Study guide: an antibody Fv against a CDI immunity protein

The target is a CDI immunity protein domain-containing protein from Morganellaceae.
Target sequence: MIDSLSWLKKVEQRLINDGAGDLYCLLEVMYKEQKMNFQQFIYDASRGIGCVVSEGLEYVLDQDLDDPSEFDGACFILGDYESSTLSPQKFVELMQVITDSYITEHPENKETIERSMVRLKERYT
Starting antibody, heavy-chain and light-chain variable domains: VH: QVQLVESGGGVVQPGRSLRLSCAASGFTFSNYEMHWVRQAPGKGLEWVALIETDGDKKYYADSVKGRFTISRDNSKNTVYLQVNTLRAEDTALYYCARFEWRIEGGNAFTFDYWGQGTLVTVSS VL: QSVLTQPPSVSAAPGQMVTISCSGSSSNDLIMIVSWYQHLPGTAPKLLIYDNTKRPSGIPDRFSGSKSGTSVTLGITGLQTGDEADYYCGTVDISTDSIVFGGGTKLTVL

The two are predicted to dock like this:
Amino acid sequence: MIDSLSWLKKVEQRLINDGAGDLYCLLEVMYKEQKMNFQQFIYDASRGIGCVVSEGLEYVLDQDLDDPSEFDGACFILGDYESSTLSPQKFVELMQVITDSYITEHPENKETIERSMVRLKERYT
Amino acid sequence: QVQLVESGGGVVQPGRSLRLSCAASGFTFSNYEMHWVRQAPGKGLEWVALIETDGDKKYYADSVKGRFTISRDNSKNTVYLQVNTLRAEDTALYYCARFEWRIEGGNAFTFDYWGQGTLVTVSS
Amino acid sequence: QSVLTQPPSVSAAPGQMVTISCSGSSSNDLIMIVSWYQHLPGTAPKLLIYDNTKRPSGIPDRFSGSKSGTSVTLGITGLQTGDEADYYCGTVDISTDSIVFGGGTKLTVL
């Protein structure tokens, strides 16, 4: 692995306890497959854009929908199955938790990521 | 099938303004983020601005921020670029482009369809 | 502003193969998701490759994309005179909230 995943592992139990095991898994596979880094991931989320991490592993946000006004939360899709949905409020809360952990280990990217996190809060709260 | 047709270019003096339009057809326009990209003579492609699907969020290149305004009218399938306080370096062929975040099997972040461009010439 | 670096030109004879590289600043990790565009003289740019390696429908398989580390490469095999064009890589620059293109590569088919 090019980057350590210790920032993600530090928040694993919180994500699982809050019903966000699919978010944890998606981020873990995203790094294993070298698909994108967390800076890009949260930037895309701040624009309402989900991610296709690998075949049969993706999540969708409002701009991925035919009608964004029907958005009711971050929807995680495994294969052809909608596995879980996080309410917009819970998604923002957990993304802040992950962001704080990431910035602690990668302070060089702090300003860009915090800008995206503020935009994400503004989008869904 | 998908068509993007730009218009509104012309020859103008520095400090003047133009309104560029891009008429879209062959797809559900309101589902797509739209961008403007320009190419100055003898130069490469330069991104100019974007507007999200509902028209609420807009982003601009630093070179045009405060001078250019992007807008859209989803009922008319049209995206606009108001180009104000034109400078000689704004001389370019202006393209509108459809932006796609996803294409089957991957994250795209790409311009999958482009118009033919409309030429803006700023001369003193 | 981040920069995507491409060679300014490449050339080869019909039937041969060329590659065009695209590399970004390591500090920005810009090259994670790259698209390639063909710009034939007098026409609109055309998408060739997205997501580093994927071809949209209608693009022949003699166009290919690959990624190695921080560098992305467009490959063109079986060169035809109709391939003579400018080629651009592009990606999102999250540090400036913008889209960035490489400077372009002029392909000449001799």
Every structure here is a model, and every binding effect is a prediction scored from modelled interfaces, not a measurement.

Problem: Residues are numbered sequentially along each chain. The first trial joins two changes in heavy-chain CDR-H2, T53E + Y59Q. What happens to predicted binding?

Solution: The pair underperforms the starting design in silico, so the baseline is unchanged. Heavy-chain Tyr59 had packed against target Arg47, and Gln59 makes no lasting contact. Residue 53 grazes target Gln63 either way, though Glu53 no longer reaches Pro68. Light-chain Asp97 also loses its salt bridge with target Arg115. Replacing a large aromatic ring with a smaller polar group probably costs packing at 59.

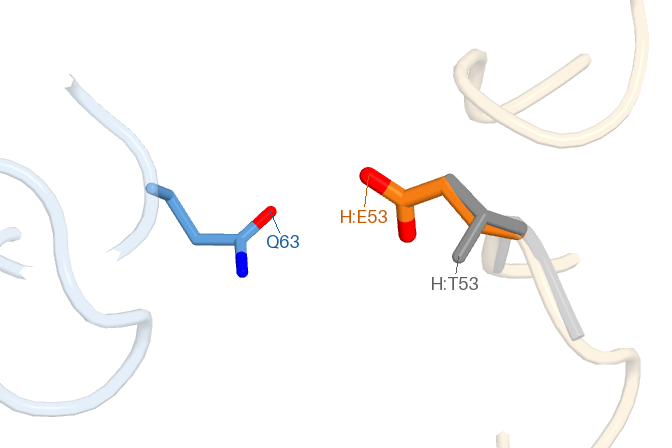
Close-up of heavy-chain T53E near target Gln63, with the old side chain gray, the new one orange, target residues blue, and the old binder laid onto the new pose. Dashes in these pictures mark polar contacts in a single prediction; some don't hold up in repeat predictions, and the text doesn't count them.

Problem: The next trial changes one residue in each chain: heavy-chain R102W in CDR-H3 + light-chain I94Q in CDR-L3. Does this help?

Solution: The predicted effect is negative, and both changes are dropped. Heavy-chain Arg102 had salt bridges with target Glu58 and Asp64 and a hydrogen bond to the backbone of Tyr59; Trp102 packs on Cys51 instead. Light-chain Gln94 gains hydrogen bonds to Gln39 but loses packing on Gln40 and its own backbone's hydrogen bond to Arg115. The whole pose shifts, so the contacts don't show which loss matters most.

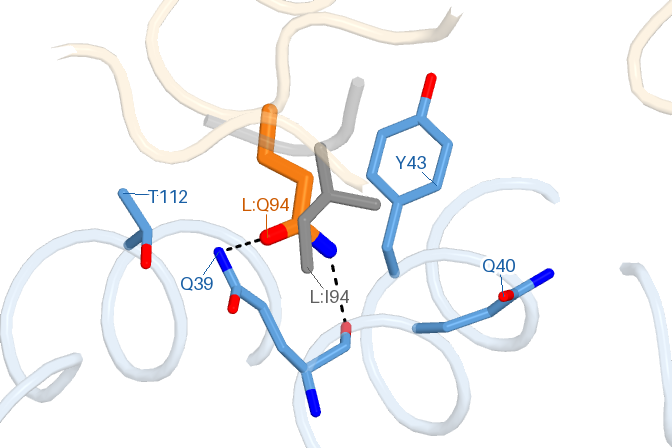
Close-up of light-chain I94Q with target Gln39, Gln40, Tyr43 and Thr112.

Problem: Now the same two positions take different residues: heavy-chain R102Q + light-chain I94V. What is the expected result?

Solution: The pair is expected neither to help nor to hurt, and the baseline stays. Heavy-chain Gln102 only brushes target Asp64, so both salt bridges are gone. Light-chain Val94 keeps every contact of Ile94: packing on Gln39, Gln40 and Tyr43, plus the backbone hydrogen bond to Arg115. That is plausible for two similar aliphatic side chains. Why losing the Arg102 contacts carries no net predicted penalty is unclear.

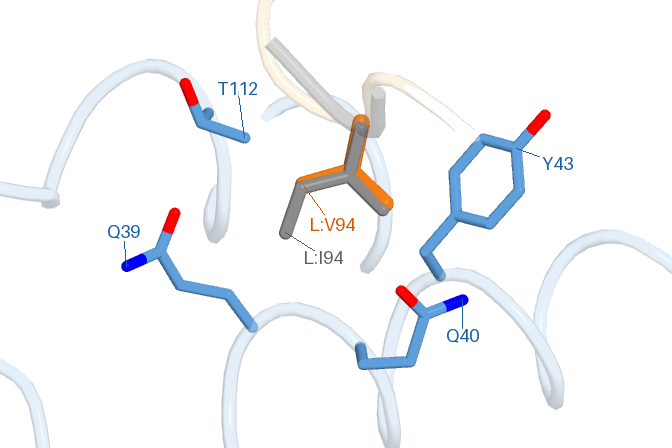
Close-up of light-chain I94V with target Gln39, Gln40, Tyr43 and Thr112.

Problem: This trial combines heavy-chain D54N in CDR-H2 + light-chain N28D in CDR-L1. Does swapping these acids and amides matter?

Solution: Predicted binding is about level with the baseline, which is kept. Neither residue holds a steady target contact before or after its change, which may be why so little happens. The one gain is elsewhere: light-chain Ile31 packs on target Gln34.

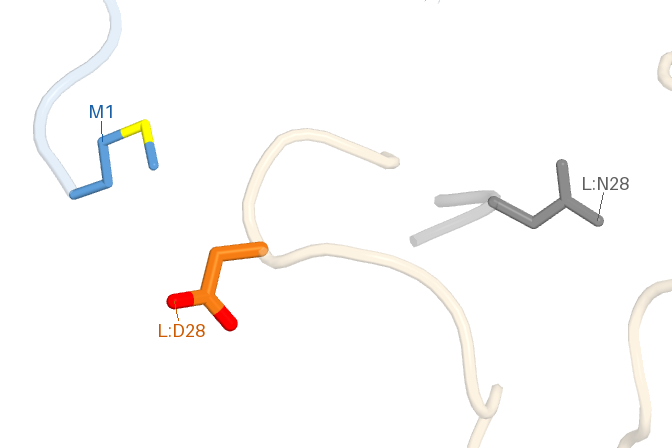
Close-up of light-chain N28D with target Met1, the old binder laid onto the new pose.

Problem: Two changes fall within light-chain CDR-L3: I94V + D97G. One trims a hydrophobic side chain and the other removes an acidic one. What follows?

Solution: The pair outperforms the baseline in silico, and both changes are carried forward. Light-chain Val94 still packs on target Gln39, Gln40 and Tyr43, but its backbone hydrogen bond to Arg115 is lost. Gly97 gives up the salt bridges Asp97 made with Arg115 and Arg119. The contacts alone don't explain the gain, and the trial can't divide the credit.

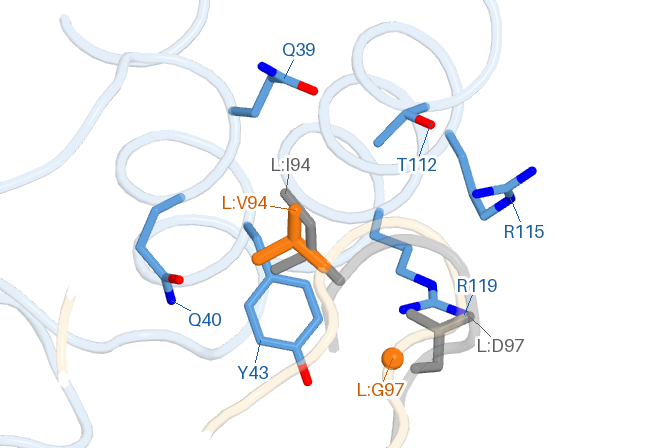
Close-up of light-chain I94V + D97G with target Gln39, Gln40, Tyr43, Thr112, Arg115 and Arg119.

Problem: On the new baseline, heavy-chain N107M in CDR-H3 joins light-chain V94F. Is more hydrophobic bulk useful here?

Solution: This combination is expected to hurt, and it is not kept. Light-chain Phe94 holds the old packing and adds target Thr112. Heavy-chain Met107, however, loses Asn107's packing on Cys51 and Val52 and its hydrogen bond to the backbone of Val52, which a Met side chain is poorly suited to replace. The pose shifts too, and salt bridges from heavy-chain Arg102 to Glu58 and light-chain Asp51 to Lys35 disappear.

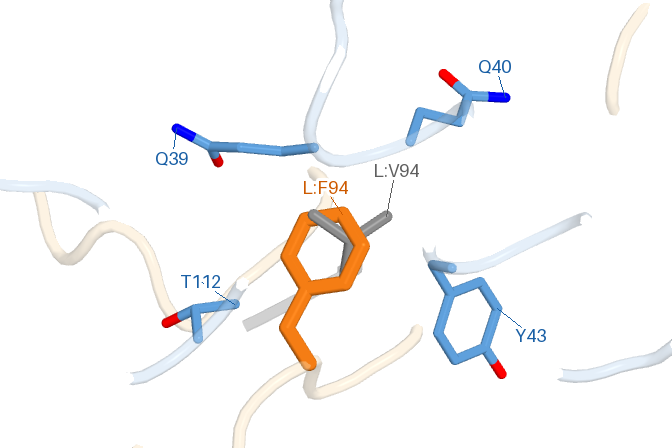
Close-up of light-chain V94F with target Gln39, Gln40, Tyr43 and Thr112.

Problem: Next come heavy-chain F109I in CDR-H3 + light-chain D51E in CDR-L2. How do they fare?

Solution: The predicted effect is positive, and both changes join the baseline. Heavy-chain Ile109 only grazes target Gln40 and Asp44, where Phe109 packed on Asp44 and Ile49. Light-chain Glu51 keeps the salt bridge with Lys35, as expected when one acid replaces another. Light-chain Ile31 newly packs on Gln34 and Met36, and heavy-chain Asn107 trades Cys51 for Met36. Which change deserves credit remains open.

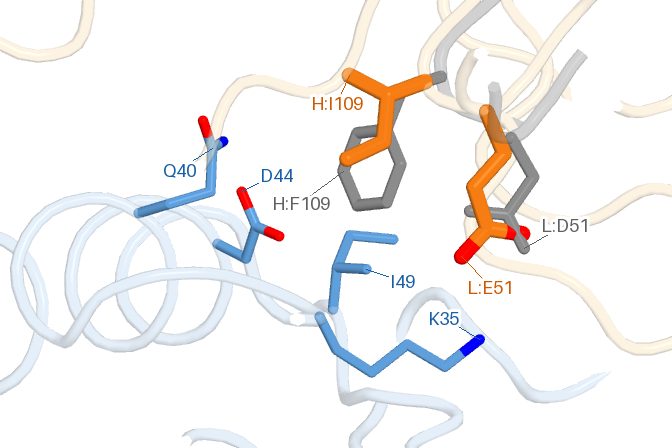
Close-up of heavy-chain F109I + light-chain D51E with target Lys35, Gln40, Asp44 and Ile49.

Problem: Heavy-chain G106Y in CDR-H3 is paired with light-chain V94I, which restores the starting residue. Does the pair help?

Solution: It underperforms the baseline, which stands. Light-chain Ile94 packs on the same three target residues as Val94. Heavy-chain Tyr106 lightly touches Lys35 rather than Val52, and heavy-chain Glu52 loses its packing on Arg47. A bulky ring in place of Gly106 may disturb the loop, but the pairing leaves this unproven.

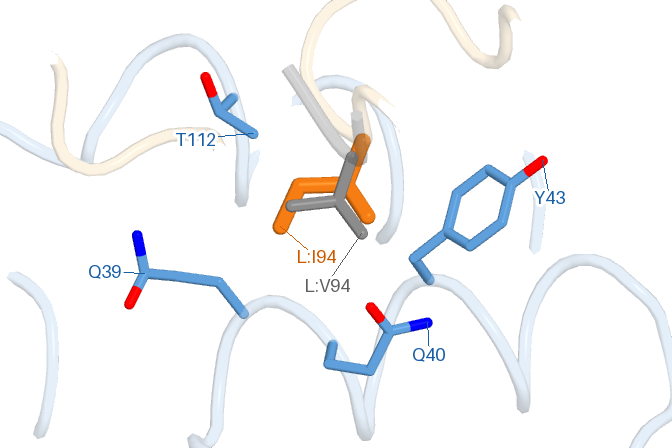
Close-up of light-chain V94I with target Gln39, Gln40, Tyr43 and Thr112.

Problem: Two heavy-chain CDR-H2 changes are tried together, L50Q + T53Y. What is the predicted effect?

Solution: It is negative, and neither change is kept. Heavy-chain Gln50 merely grazes target Arg47, on which Leu50 packed. Tyr53 packs on Gln63 and Pro68 but gives up Thr53's hydrogen bond to Gln63. Heavy-chain Glu52 and Tyr59 also lose their packing on Arg47, so weaker cover of that residue is a likely cause.

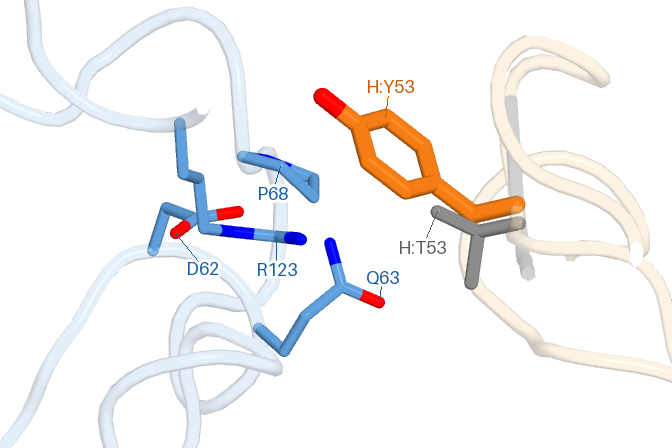
Close-up of heavy-chain T53Y with target Asp62, Gln63, Pro68 and Arg123.

Problem: Heavy-chain I109H in CDR-H3 is combined with light-chain V94M. Can these positions accept such different side chains?

Solution: The pair roughly ties with the baseline in silico, so the baseline remains. Heavy-chain His109 gains packing on target Gln40 and a hydrogen bond to Asp44. Light-chain Met94 keeps the packing on Gln39, Gln40 and Tyr43, plausibly because it is also hydrophobic. The added contacts bring no predicted advantage.

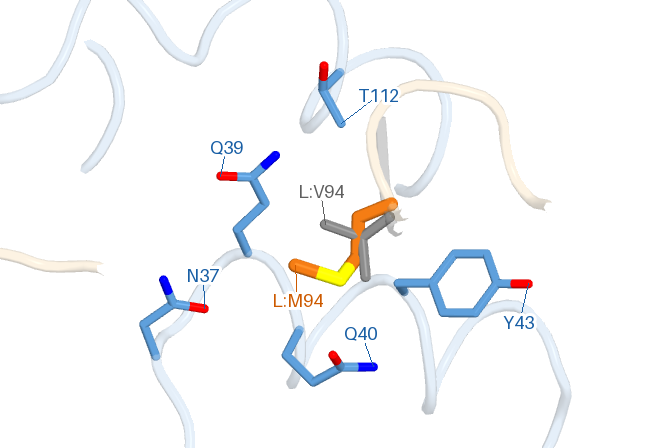
Close-up of light-chain V94M with target Asn37, Gln39, Gln40, Tyr43 and Thr112.

Problem: Heavy-chain G105P in CDR-H3 is tried with light-chain V94G. What does this do?

Solution: The two are expected to hurt, and are discarded. Light-chain Gly94 has no side chain to pack with, which probably explains why only a faint touch on target Thr112 remains. Heavy-chain Pro105 makes only light contacts. The pose shifts, and heavy-chain Glu52 and Trp101 both lose packing on Arg47.

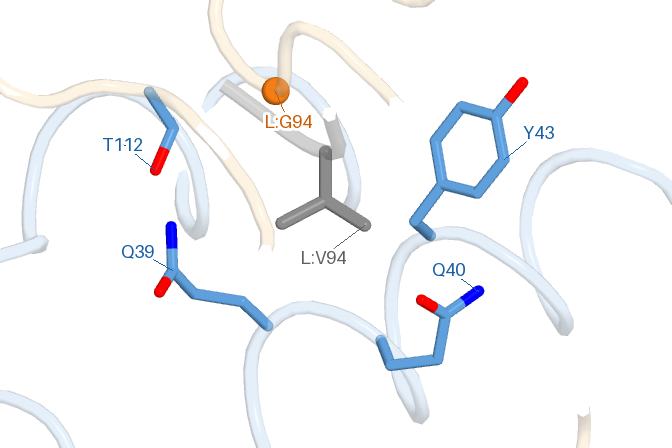
Close-up of light-chain V94G with target Gln39, Gln40, Tyr43 and Thr112.

Problem: Heavy-chain R102S in CDR-H3 accompanies light-chain N28F in CDR-L1. How well does the interface tolerate them?

Solution: Poorly, by prediction: the pair falls below the baseline, which is retained. Heavy-chain Ser102 has no steady contact, losing the salt bridges with target Glu58 and Asp64, the hydrogen bond to the backbone of Tyr59 and packing on Val52. Ser is short and uncharged, so it likely cannot stand in for Arg. Light-chain Phe28 finds no steady contact either.

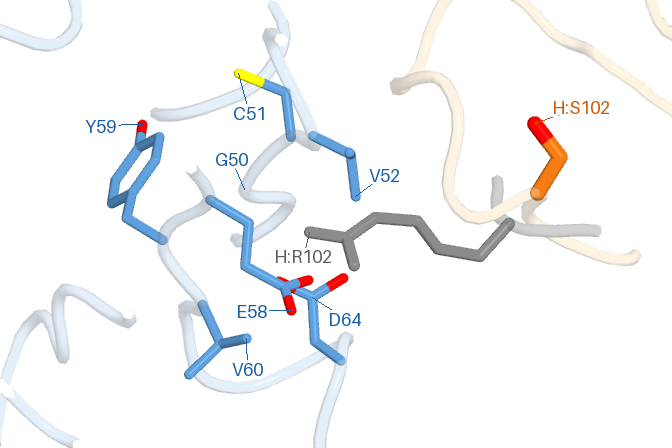
Close-up of heavy-chain R102S with target Gly50, Cys51, Val52, Glu58, Tyr59, Val60 and Asp64.

Problem: Two light-chain changes are made, L30E in CDR-L1 + G97D in CDR-L3, the second restoring the starting Asp. Is this a step back?

Solution: No; the pair outperforms the baseline in silico, and both changes are carried forward. Light-chain Asp97 regains salt bridges with target Arg115 and Arg119, a natural match of charges, and packs on Tyr43. Glu30 barely touches Asn37, while neighbouring light-chain Asp29 and Ile31 newly engage Tyr31. Since removing Asp97 earlier also accompanied a gain, its own effect is unresolved.

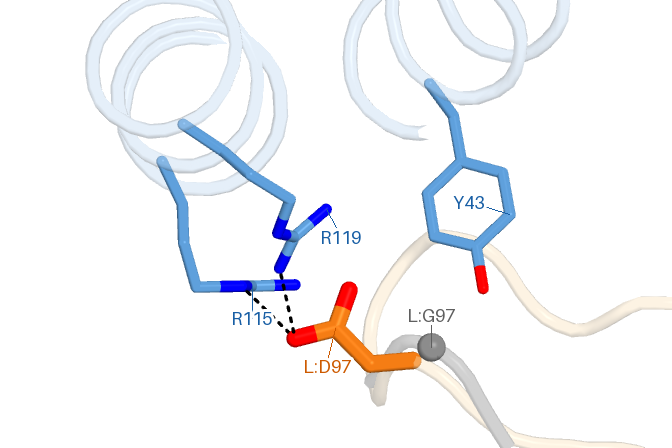
Close-up of light-chain G97D with target Tyr43, Arg115 and Arg119.

Problem: Heavy-chain L50K in CDR-H2 joins W101Y in CDR-H3. What does the model expect?

Solution: No clear change, so the baseline holds. Heavy-chain Lys50 hydrogen-bonds to target Tyr43 but sits near the like-charged Arg47. Tyr101 keeps packing on Arg47 and Ile49 but loses Tyr43 and Asp44. Heavy-chain Glu33 loses its salt bridge with Arg47, and Glu52 exchanges one with Arg123 for one with Arg119. Gains and losses may simply offset.

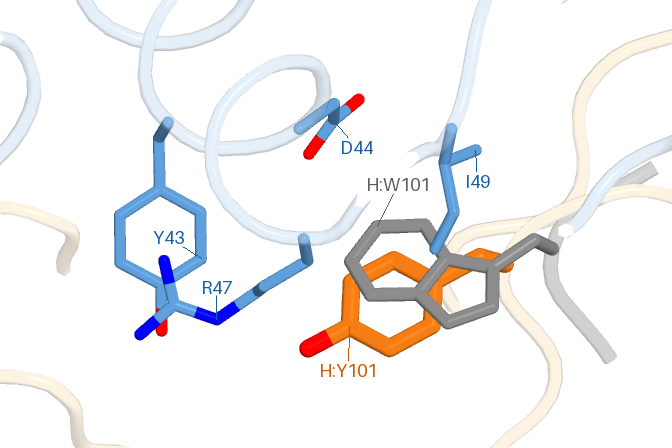
Close-up of heavy-chain W101Y with target Tyr43, Asp44, Arg47 and Ile49.

Problem: Heavy-chain N107K in CDR-H3 is tested with light-chain E30H in CDR-L1. Does a positive charge at 107 pay off?

Solution: The predicted effect is negative, and the baseline is kept. Heavy-chain Lys107 forms a salt bridge with target Asp44 and packs on Met36, but loses Asn107's packing on Val52 and hydrogen bond to its backbone. Light-chain His30 barely touches Asn37, just as Glu30 did. The new charge pairing apparently doesn't offset what is lost, though the paired change leaves some doubt.

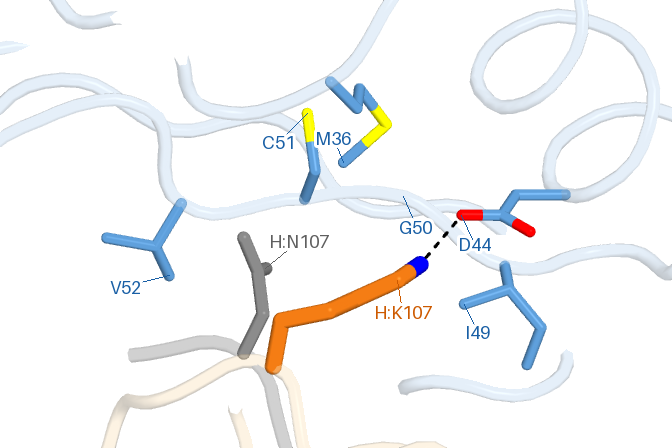
Close-up of heavy-chain N107K with target Met36, Asp44, Ile49, Gly50, Cys51 and Val52.

The best design overall carries heavy-chain F109I and light-chain L30E, D51E and I94V, and is predicted to be far better than the start.
Final antibody, heavy-chain and light-chain variable domains: VH: QVQLVESGGGVVQPGRSLRLSCAASGFTFSNYEMHWVRQAPGKGLEWVALIETDGDKKYYADSVKGRFTISRDNSKNTVYLQVNTLRAEDTALYYCARFEWRIEGGNAITFDYWGQGTLVTVSS VL: QSVLTQPPSVSAAPGQMVTISCSGSSSNDEIMIVSWYQHLPGTAPKLLIYENTKRPSGIPDRFSGSKSGTSVTLGITGLQTGDEADYYCGTVDVSTDSIVFGGGTKLTVL

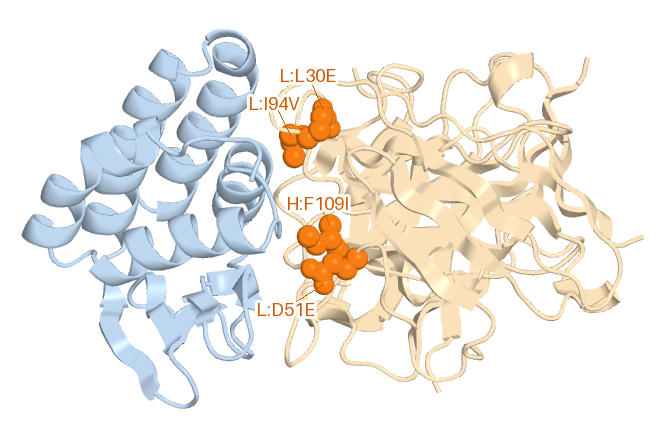
The whole final complex, with the target pale blue, the binder pale orange, and the side chains that differ from the start as orange spheres.

What does this target want from a binder? Its arginines invite acids: in the final model, heavy-chain Glu33 and Glu52 pair with target Arg47, and Glu52 also with Arg123, though neither acid was itself varied. Light-chain Asp97 pairs with Arg115 and Arg119, but its benefit is uncertain. At light-chain 51, an acid suits Lys35. At light-chain 94, the predictions favor a mid-sized hydrophobic residue such as Val; Gln, Phe and Gly all appeared in losing pairs. Heavy-chain 107 favors Asn over Met or Lys, and heavy-chain 59 favors Tyr over Gln. Arg102 makes rich contacts, yet Gln was tolerated in one pair while Trp and Ser came with losses. Bulk at heavy-chain Gly105 or Gly106, and Glu or Tyr at Thr53, are best avoided. Nearly all these lessons come from paired changes, so they are leads rather than proofs.